Mutating a nanobody against acylphosphatase

The target is acylphosphatase from Schizophora: MSTILHCDFEVFGIVQGVSFRMFTEKQANKLGVRGWCMNTRDDTVKGEIQGPPEAFNQMKIWLEKTGSPTSRIDKAIFGQIKEIESFTFDNFSIRY

The starting nanobody, numbered sequentially rather than by an antibody scheme, is: EVQVVESGGGLVQPGGSLRLSCAASGFSSGFSISIMAWYRQAPGNQHERVAIILDDGSAFYRDSVKGRFTISRDNAKNTGYLQMNSLKSEDTAVYYCATTLVSTDGYGGYKRYWGQGTQVTVSS

Computed backbone of the complex, before any changes:
Amino acid sequence: MSTILHCDFEVFGIVQGVSFRMFTEKQANKLGVRGWCMNTRDDTVKGEIQGPPEAFNQMKIWLEKTGSPTSRIDKAIFGQIKEIESFTFDNFSIRY
Amino acid sequence: EVQVVESGGGLVQPGGSLRLSCAASGFSSGFSISIMAWYRQAPGNQHERVAIILDDGSAFYRDSVKGRFTISRDNAKNTGYLQMNSLKSEDTAVYYCATTLVSTDGYGGYKRYWGQGTQVTVSS
């Protein structure tokens, strides 16, 4: 039984104009996490992440504590973590 | 070195309860426990995951144990637990704890460590 975890996220702080989405995509690809991220009109970055539990949780920690080199993460909010049968995204993409 | 040690197995009648413990030790402060999971294997069968718990307390269960088993963890003690209620003969197996360590900065990889297993026997 393969487990894929899924949640929404939103990251607050200095996270726009600091290559945050590009580094999020890079980290997701490194871990095998799929989903998407985008800038919001409220100066945040939001998206969805999916992956096996280990990769999923490592990606979650990165979004909470690390981010891109010049970003400042004040807070990350994650939606309810759900178990899904399989990936529903083909890759990790940046949305505009 | 990193050690994962299970305890709490034993013999129990159908309908009984057991509480398994999983203690992890031997890792540096640059790592934390991301995931604790319980697997089981009965003779002649493959390993199956019974329950998994994330560092934030989110837990997920195999359908056959939902409502009867509860996974929990005490992050301060680096210890996880599996409370097993309403035990059935089908639950007879060796139970293994799997503990996944991750770097606390988010850039390191992760590594899973296994305990030696603890026998659970449910017999009438």

All structures and effects on binding here are computed predictions, not measurements.

The first variant changes the binder's phenylalanine 60 to tryptophan, in CDR2. It shows far poorer predicted binding than the starting design, which remains the baseline. Phe60 lies against the target's Leu5, Ile81, Lys82 and Glu83, whereas with Trp60 the nanobody cannot be placed reliably. The larger double ring may not fit this patch, though there are no dependable new contacts to confirm that.

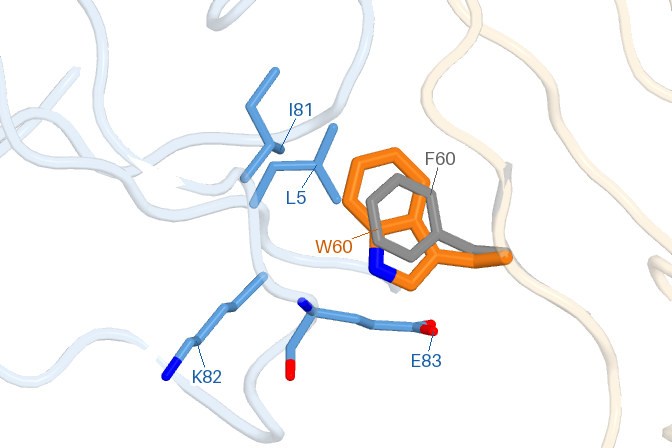
Phenylalanine 60 to tryptophan, overlaid on the earlier pose, with the old side chain gray, the new one orange, and target residues Leu5, Ile81, Lys82 and Glu83 blue. Throughout, dashed lines are the polar contacts of just the one model drawn; a bond that most other predictions lack is treated as absent in the text.

In CDR3, arginine 112 to lysine makes for a better predicted binder. Either side chain forms a salt bridge with the target's Glu54, so the local charge pairing is preserved. Elsewhere, the binder's Asp56 gains a salt bridge with target Lys60, while its Gly106 and Tyr107 lose hydrogen bonds to target Gln58 and Gly67. The benefit may come from a small resettling of the whole interface. Lys112 joins the baseline.

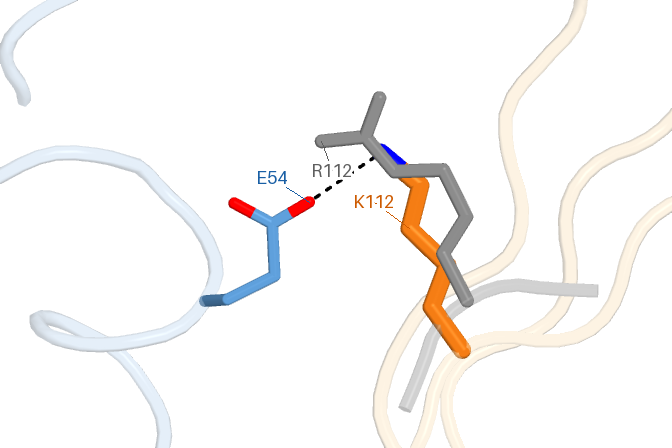
Arginine 112 to lysine, beside the target's Glu54.

Phenylalanine 60 to tryptophan is now tried with Lys112 in place. Predicted binding after this mutation is greatly reduced. Once more, a phenyl ring resting on the target's Leu5, Ile81, Lys82 and Glu83 gives way to a complex with no trustworthy arrangement. The repeat suggests that the difficulty lies with tryptophan itself, and Phe60 stays.

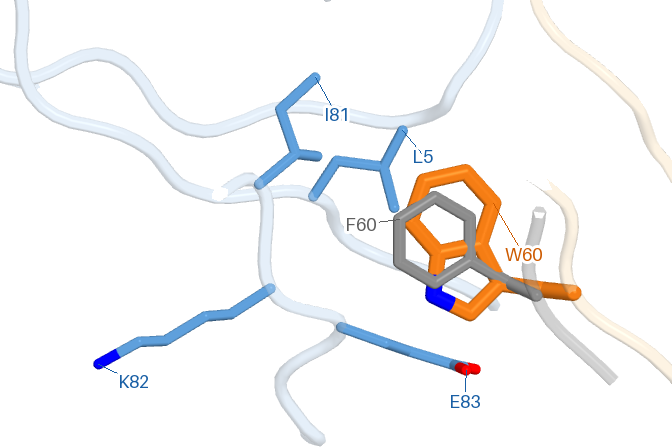
Phenylalanine 60 to tryptophan, with the target's Leu5, Ile81, Lys82 and Glu83.

The leucine 54 to asparagine variant, in CDR2, shows much poorer computed binding than the baseline. Leu54 makes a hydrophobic contact with the target's Leu5. With Asn54 the nanobody docks differently, and the new residue hydrogen bonds to the backbone of target Asp74 and rests against Lys75. A polar amide is probably a poor partner for Leu5, and new contacts in another pose need not make up for the old ones. Leu54 is kept.

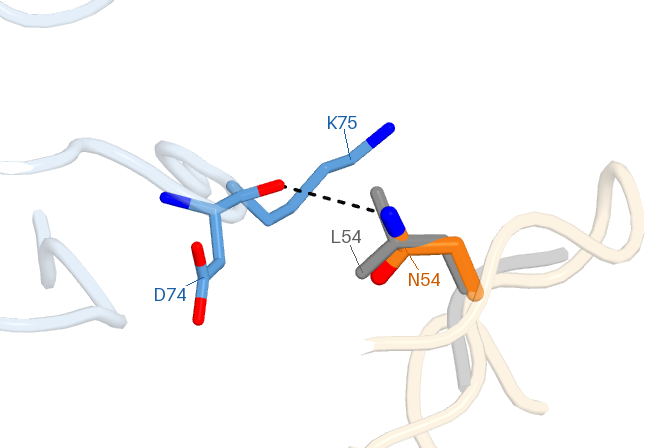
Leucine 54 to asparagine, with the old binder overlaid on the new pose near the target's Asp74 and Lys75.

Together, glycine 108 to glutamine and tyrosine 110 to valine, both in CDR3, make for a worse binder in the prediction. Position 108 keeps its hydrogen bond to the target's Gln58, which uses the binder's backbone. Tyr110 lies against target Glu54 and Gln58, but the shorter valine reaches only Gln58. The binder's framework Arg49 gains a contact with target Met1. Lost coverage of Glu54 is a plausible cost, although the two mutations cannot be separated here. Neither is retained.

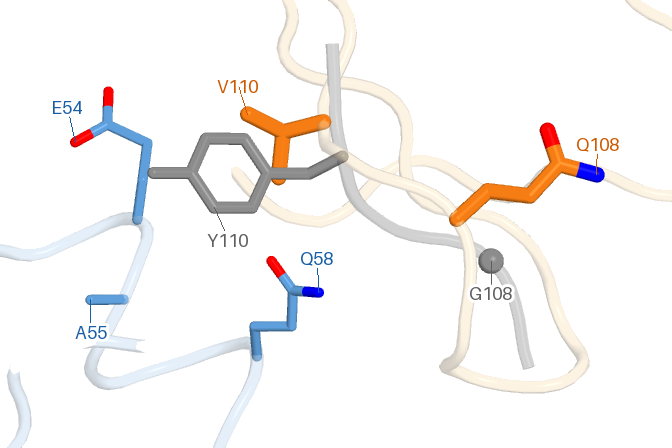
Tyrosine 110 to valine and glycine 108 to glutamine, with the target's Glu54, Ala55 and Gln58.

Another CDR3 variant combines aspartate 105 to arginine with glycine 109 to serine. Modelled binding to the target is greatly improved. Asp105 has no consistent partner in the baseline, whereas Arg105 hydrogen bonds to the backbone of target Lys65 and, through its own backbone, to Thr66. The binder's Gly106 also regains its backbone bond to target Gln58. Position 109 only grazes Gln58, before and after. The contacts suggest a better seated loop around residue 105, but serine could contribute by restricting the loop's flexibility. Both mutations enter the baseline.

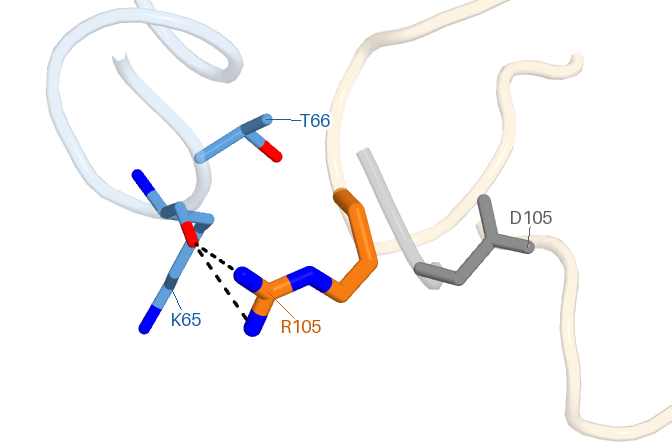
Aspartate 105 to arginine, with the old binder overlaid on the new pose beside the target's Lys65 and Thr66.

The variant pairing isoleucine 35 to histidine, in CDR1, with serine 109 to asparagine shows far poorer predicted binding. Ile35 sits against the target's Pro53, Glu54 and Asn57, while Ser109 hardly meets Gln58. After the change, no reliable pose emerges. Putting a polar ring in place of a well-packed aliphatic side chain is the likelier cause, but Asn109 may share the responsibility. The baseline stands.

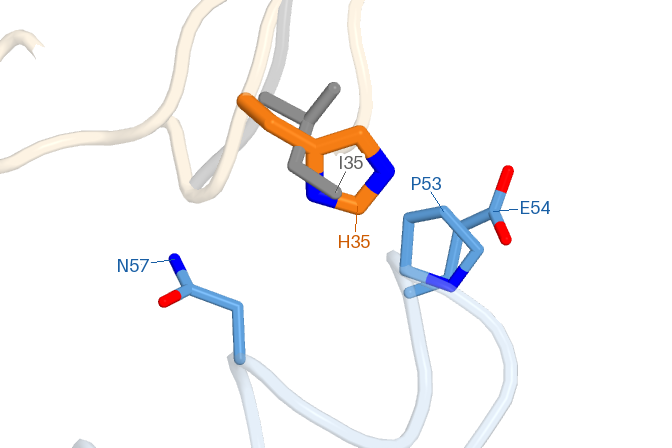
Isoleucine 35 to histidine, overlaid on the earlier pose with the target's Pro53, Glu54 and Asn57.

Serine 58 to threonine in CDR2, with glycine 106 to arginine in CDR3, is expected to make for a much worse binder. The binder's residue 58 only brushes target Ile81 in either form. Gly106, however, makes backbone hydrogen bonds to target Gln27 and Gln58, and Arg106 holds no lasting contact. Its neighbour Arg105 also loses the backbone bond to target Thr66. Glycine may permit a close approach or a turn that arginine cannot, though this pair does not isolate the effect. Both mutations are dropped.

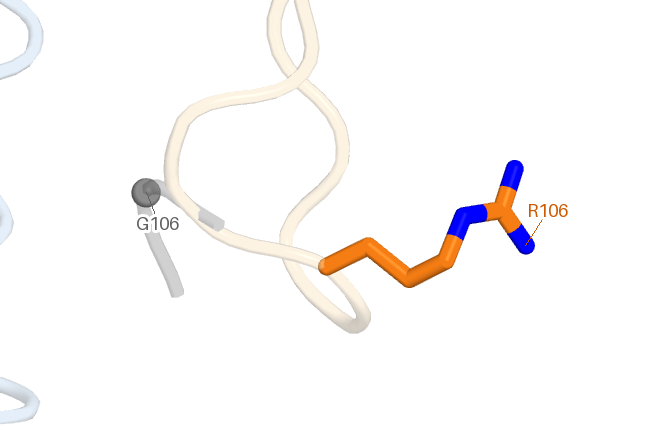
Glycine 106 to arginine, with the old binder overlaid on the new pose and no target residue near enough to draw.

After serine 32 to methionine, in CDR1, computed binding is improved. Ser32 has no stable contact with the target, while Met32 reaches Ile61 on a target helix. A long, flexible, nonpolar side chain suits an isoleucine partner, and the gain probably comes from adding hydrophobic contact without disturbing the rest. Met32 is carried into the baseline.

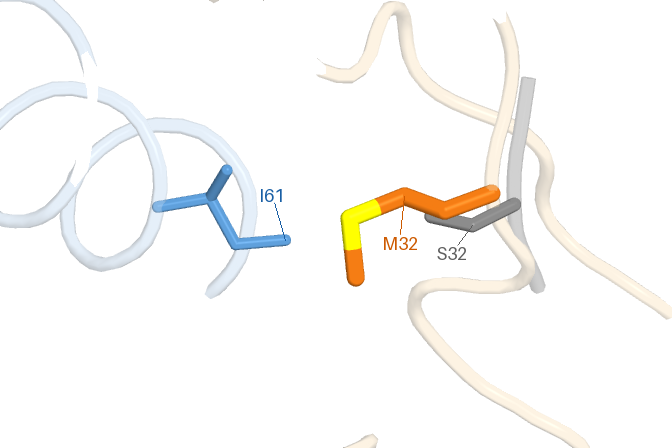
Serine 32 to methionine, with the target's Ile61.

The tyrosine 110 to glycine variant shows poorer modelled binding. The backbone hydrogen bond to the target's Gln58 survives, but the ring's contact with Glu54 disappears, and the binder's Thr100 loses its contact with Glu54 too. This agrees with the earlier valine variant and suggests that position 110 needs enough bulk to cover Glu54. Tyr110 remains.

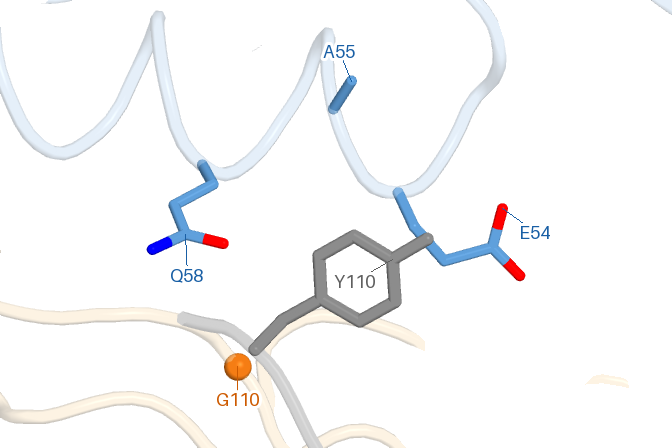
Tyrosine 110 to glycine, with the target's Glu54, Ala55 and Gln58.

In CDR2, isoleucine 52 to histidine plus leucine 54 to threonine makes for a far worse predicted binder. His52 still lies on the target's Pro53, as isoleucine does. Leu54 touches target Leu5 and Asn57, but Thr54 keeps only Asn57. As with asparagine, a more polar residue at 54 gives up Leu5, which may explain the decline, although His52 could carry its own cost. Neither mutation is kept.

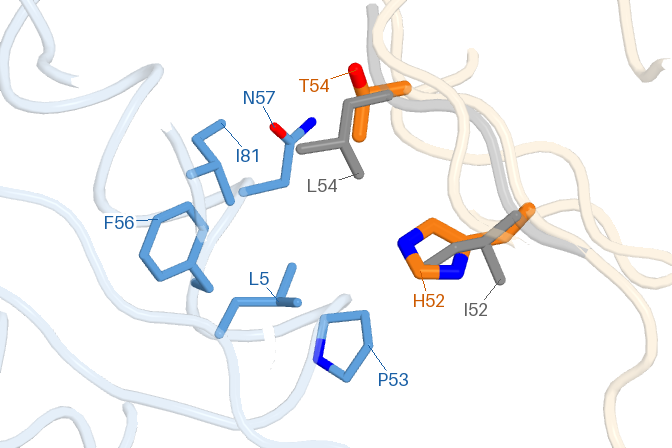
Leucine 54 to threonine and isoleucine 52 to histidine, among the target's Leu5, Pro53, Phe56, Asn57 and Ile81.

Binding after serine 109 to threonine is predicted to be essentially unchanged. Both residues make only glancing contact with the target's Gln58, so the added methyl group seems to have little to engage or obstruct. The baseline keeps Ser109.

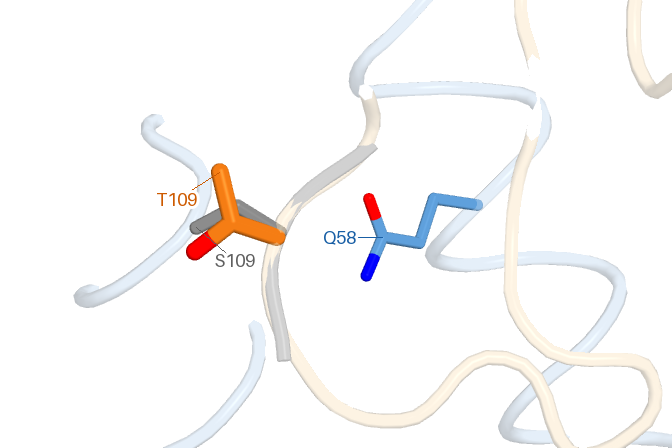
Serine 109 to threonine, near the target's Gln58.

The CDR3 variant with tyrosine 107 to phenylalanine and tyrosine 110 to tryptophan shows about the same computed binding as the baseline. Tyr107 scarcely reaches the target's Gln58, whereas Phe107 makes a backbone hydrogen bond to it and lies against target Trp62 and Thr66. Trp110 preserves tyrosine's contacts with target Glu54 and Gln58, and the binder's Lys112 adds packing against Glu54. The contacts do not explain why these additions bring no gain. Both tyrosines stay.

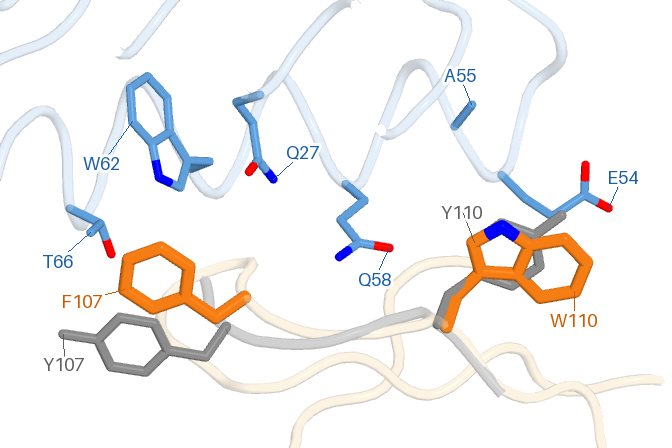
Tyrosine 110 to tryptophan and tyrosine 107 to phenylalanine, with target residues including Glu54, Gln58, Trp62 and Thr66.

Arginine 105 to lysine makes for a roughly equivalent binder in the prediction. In the current baseline, Arg105 holds the target's Thr66 through a backbone hydrogen bond, and Lys105 does the same. Arginine's guanidinium group therefore appears dispensable when another long, positive side chain replaces it. The baseline retains Arg105.

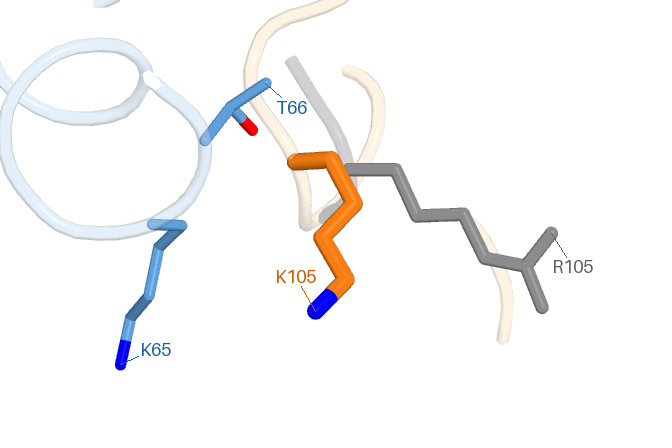
Arginine 105 to lysine, beside the target's Lys65 and Thr66.

After phenylalanine 60 to tyrosine, predicted binding is sharply reduced. Phe60 contacts the target's Leu5, Ile81 and Glu83, and Tyr60 loses Ile81. Further away, the binder's Thr100 leaves target Glu54, while its Tyr110 gains packing on target Gln58. The only chemical addition is a hydroxyl, which may be hard to accommodate near nonpolar side chains and may displace the ring. The mutation is discarded.

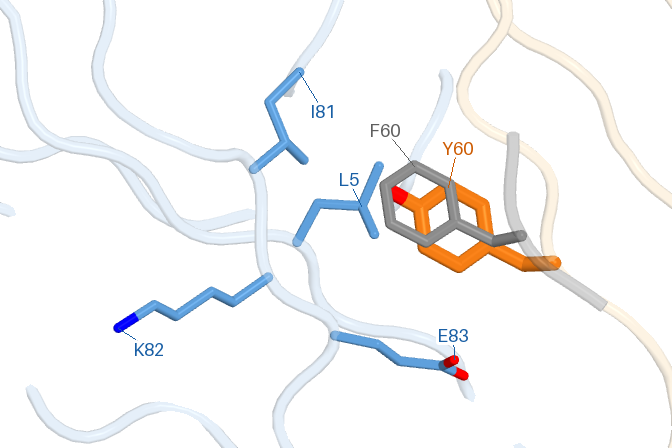
Phenylalanine 60 to tyrosine, with the target's Leu5, Ile81, Lys82 and Glu83.

The isoleucine 35 to tryptophan variant shows much poorer modelled binding. Trp35 keeps contact with the target's Glu54 and Asn57 and adds a backbone bond to Asn57, but loses Pro53. The binder's Ser34 loses its hydrogen bonds to Asn57, and its Leu54 leaves target Leu5. New contacts, from binder Tyr39 and Ile52 to target Glu54 and from binder Arg49 to target Pro53, do not compensate. The bulky ring apparently shifts the surrounding interface, and Ile35 stays.

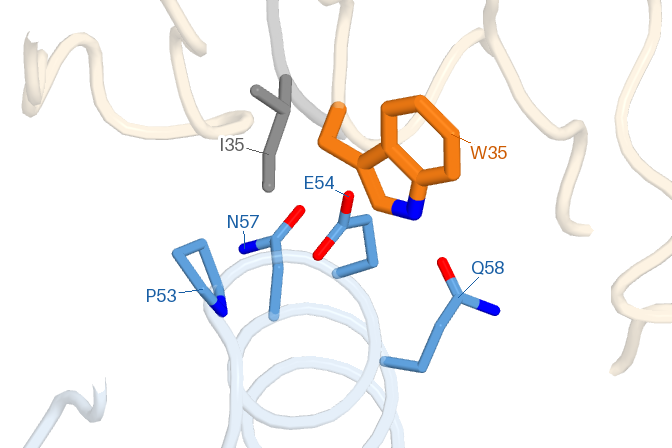
Isoleucine 35 to tryptophan, with the target's Pro53, Glu54, Asn57 and Gln58.

Phenylalanine 60 to asparagine makes for a far worse predicted binder. Where the phenyl ring spans the target's Leu5, Ile81 and Glu83, Asn60 merely skims Glu83. It seems too short and polar to cover the hydrophobic patch, so the baseline is unchanged.

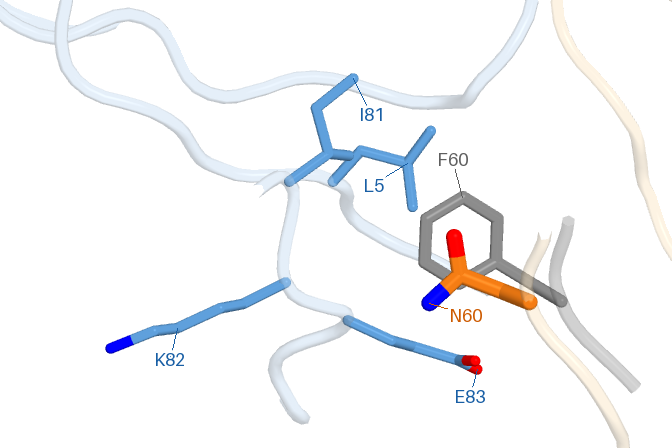
Phenylalanine 60 to asparagine, with the target's Leu5, Ile81, Lys82 and Glu83.

The best design overall carries serine 32 to methionine, aspartate 105 to arginine, glycine 109 to serine and arginine 112 to lysine, and is predicted to bind far better than the start. Its sequence is: EVQVVESGGGLVQPGGSLRLSCAASGFSSGFMISIMAWYRQAPGNQHERVAIILDDGSAFYRDSVKGRFTISRDNAKNTGYLQMNSLKSEDTAVYYCATTLVSTRGYGSYKKYWGQGTQVTVSS

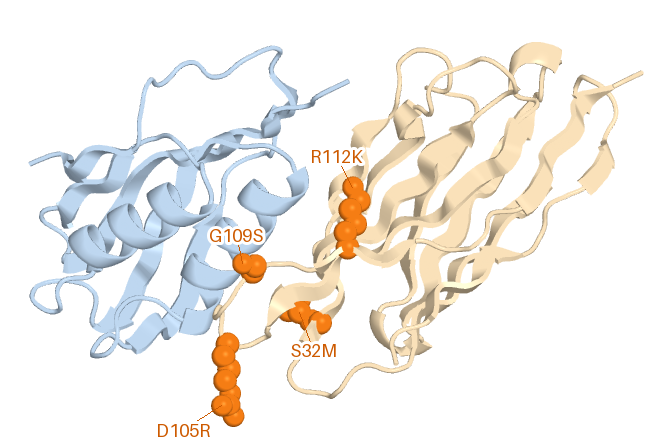
The final complex, with the target pale blue, the binder pale orange, and side chains that differ from the start as orange spheres.

For this target, the predictions favor closely fitted nonpolar side chains in CDR1 and CDR2. The binder's Phe60 covers target Leu5, Ile81 and Glu83, its Leu54 meets Leu5 and Asn57, and its Ile35 rests on Pro53, Glu54 and Asn57. Methionine at binder position 32 extends that surface to target Ile61. Polar contacts accompany this packing: binder Ser34 and Asp55 hydrogen bond to target Asn57, and binder Asp56 pairs with target Lys60.

In CDR3, the predictions favor lysine over arginine at 112 and a large aromatic residue at 110, both facing the target's Glu54. They also favor arginine or lysine at 105 alongside serine at 109, where threonine is tolerated, and probably glycine at 106, in a loop whose backbone bonds to target Gln58 and Thr66. They argue against enlarging Phe60 or making it polar, placing a bulky ring at 35, putting a polar residue at 54, and shrinking the side chain at 110.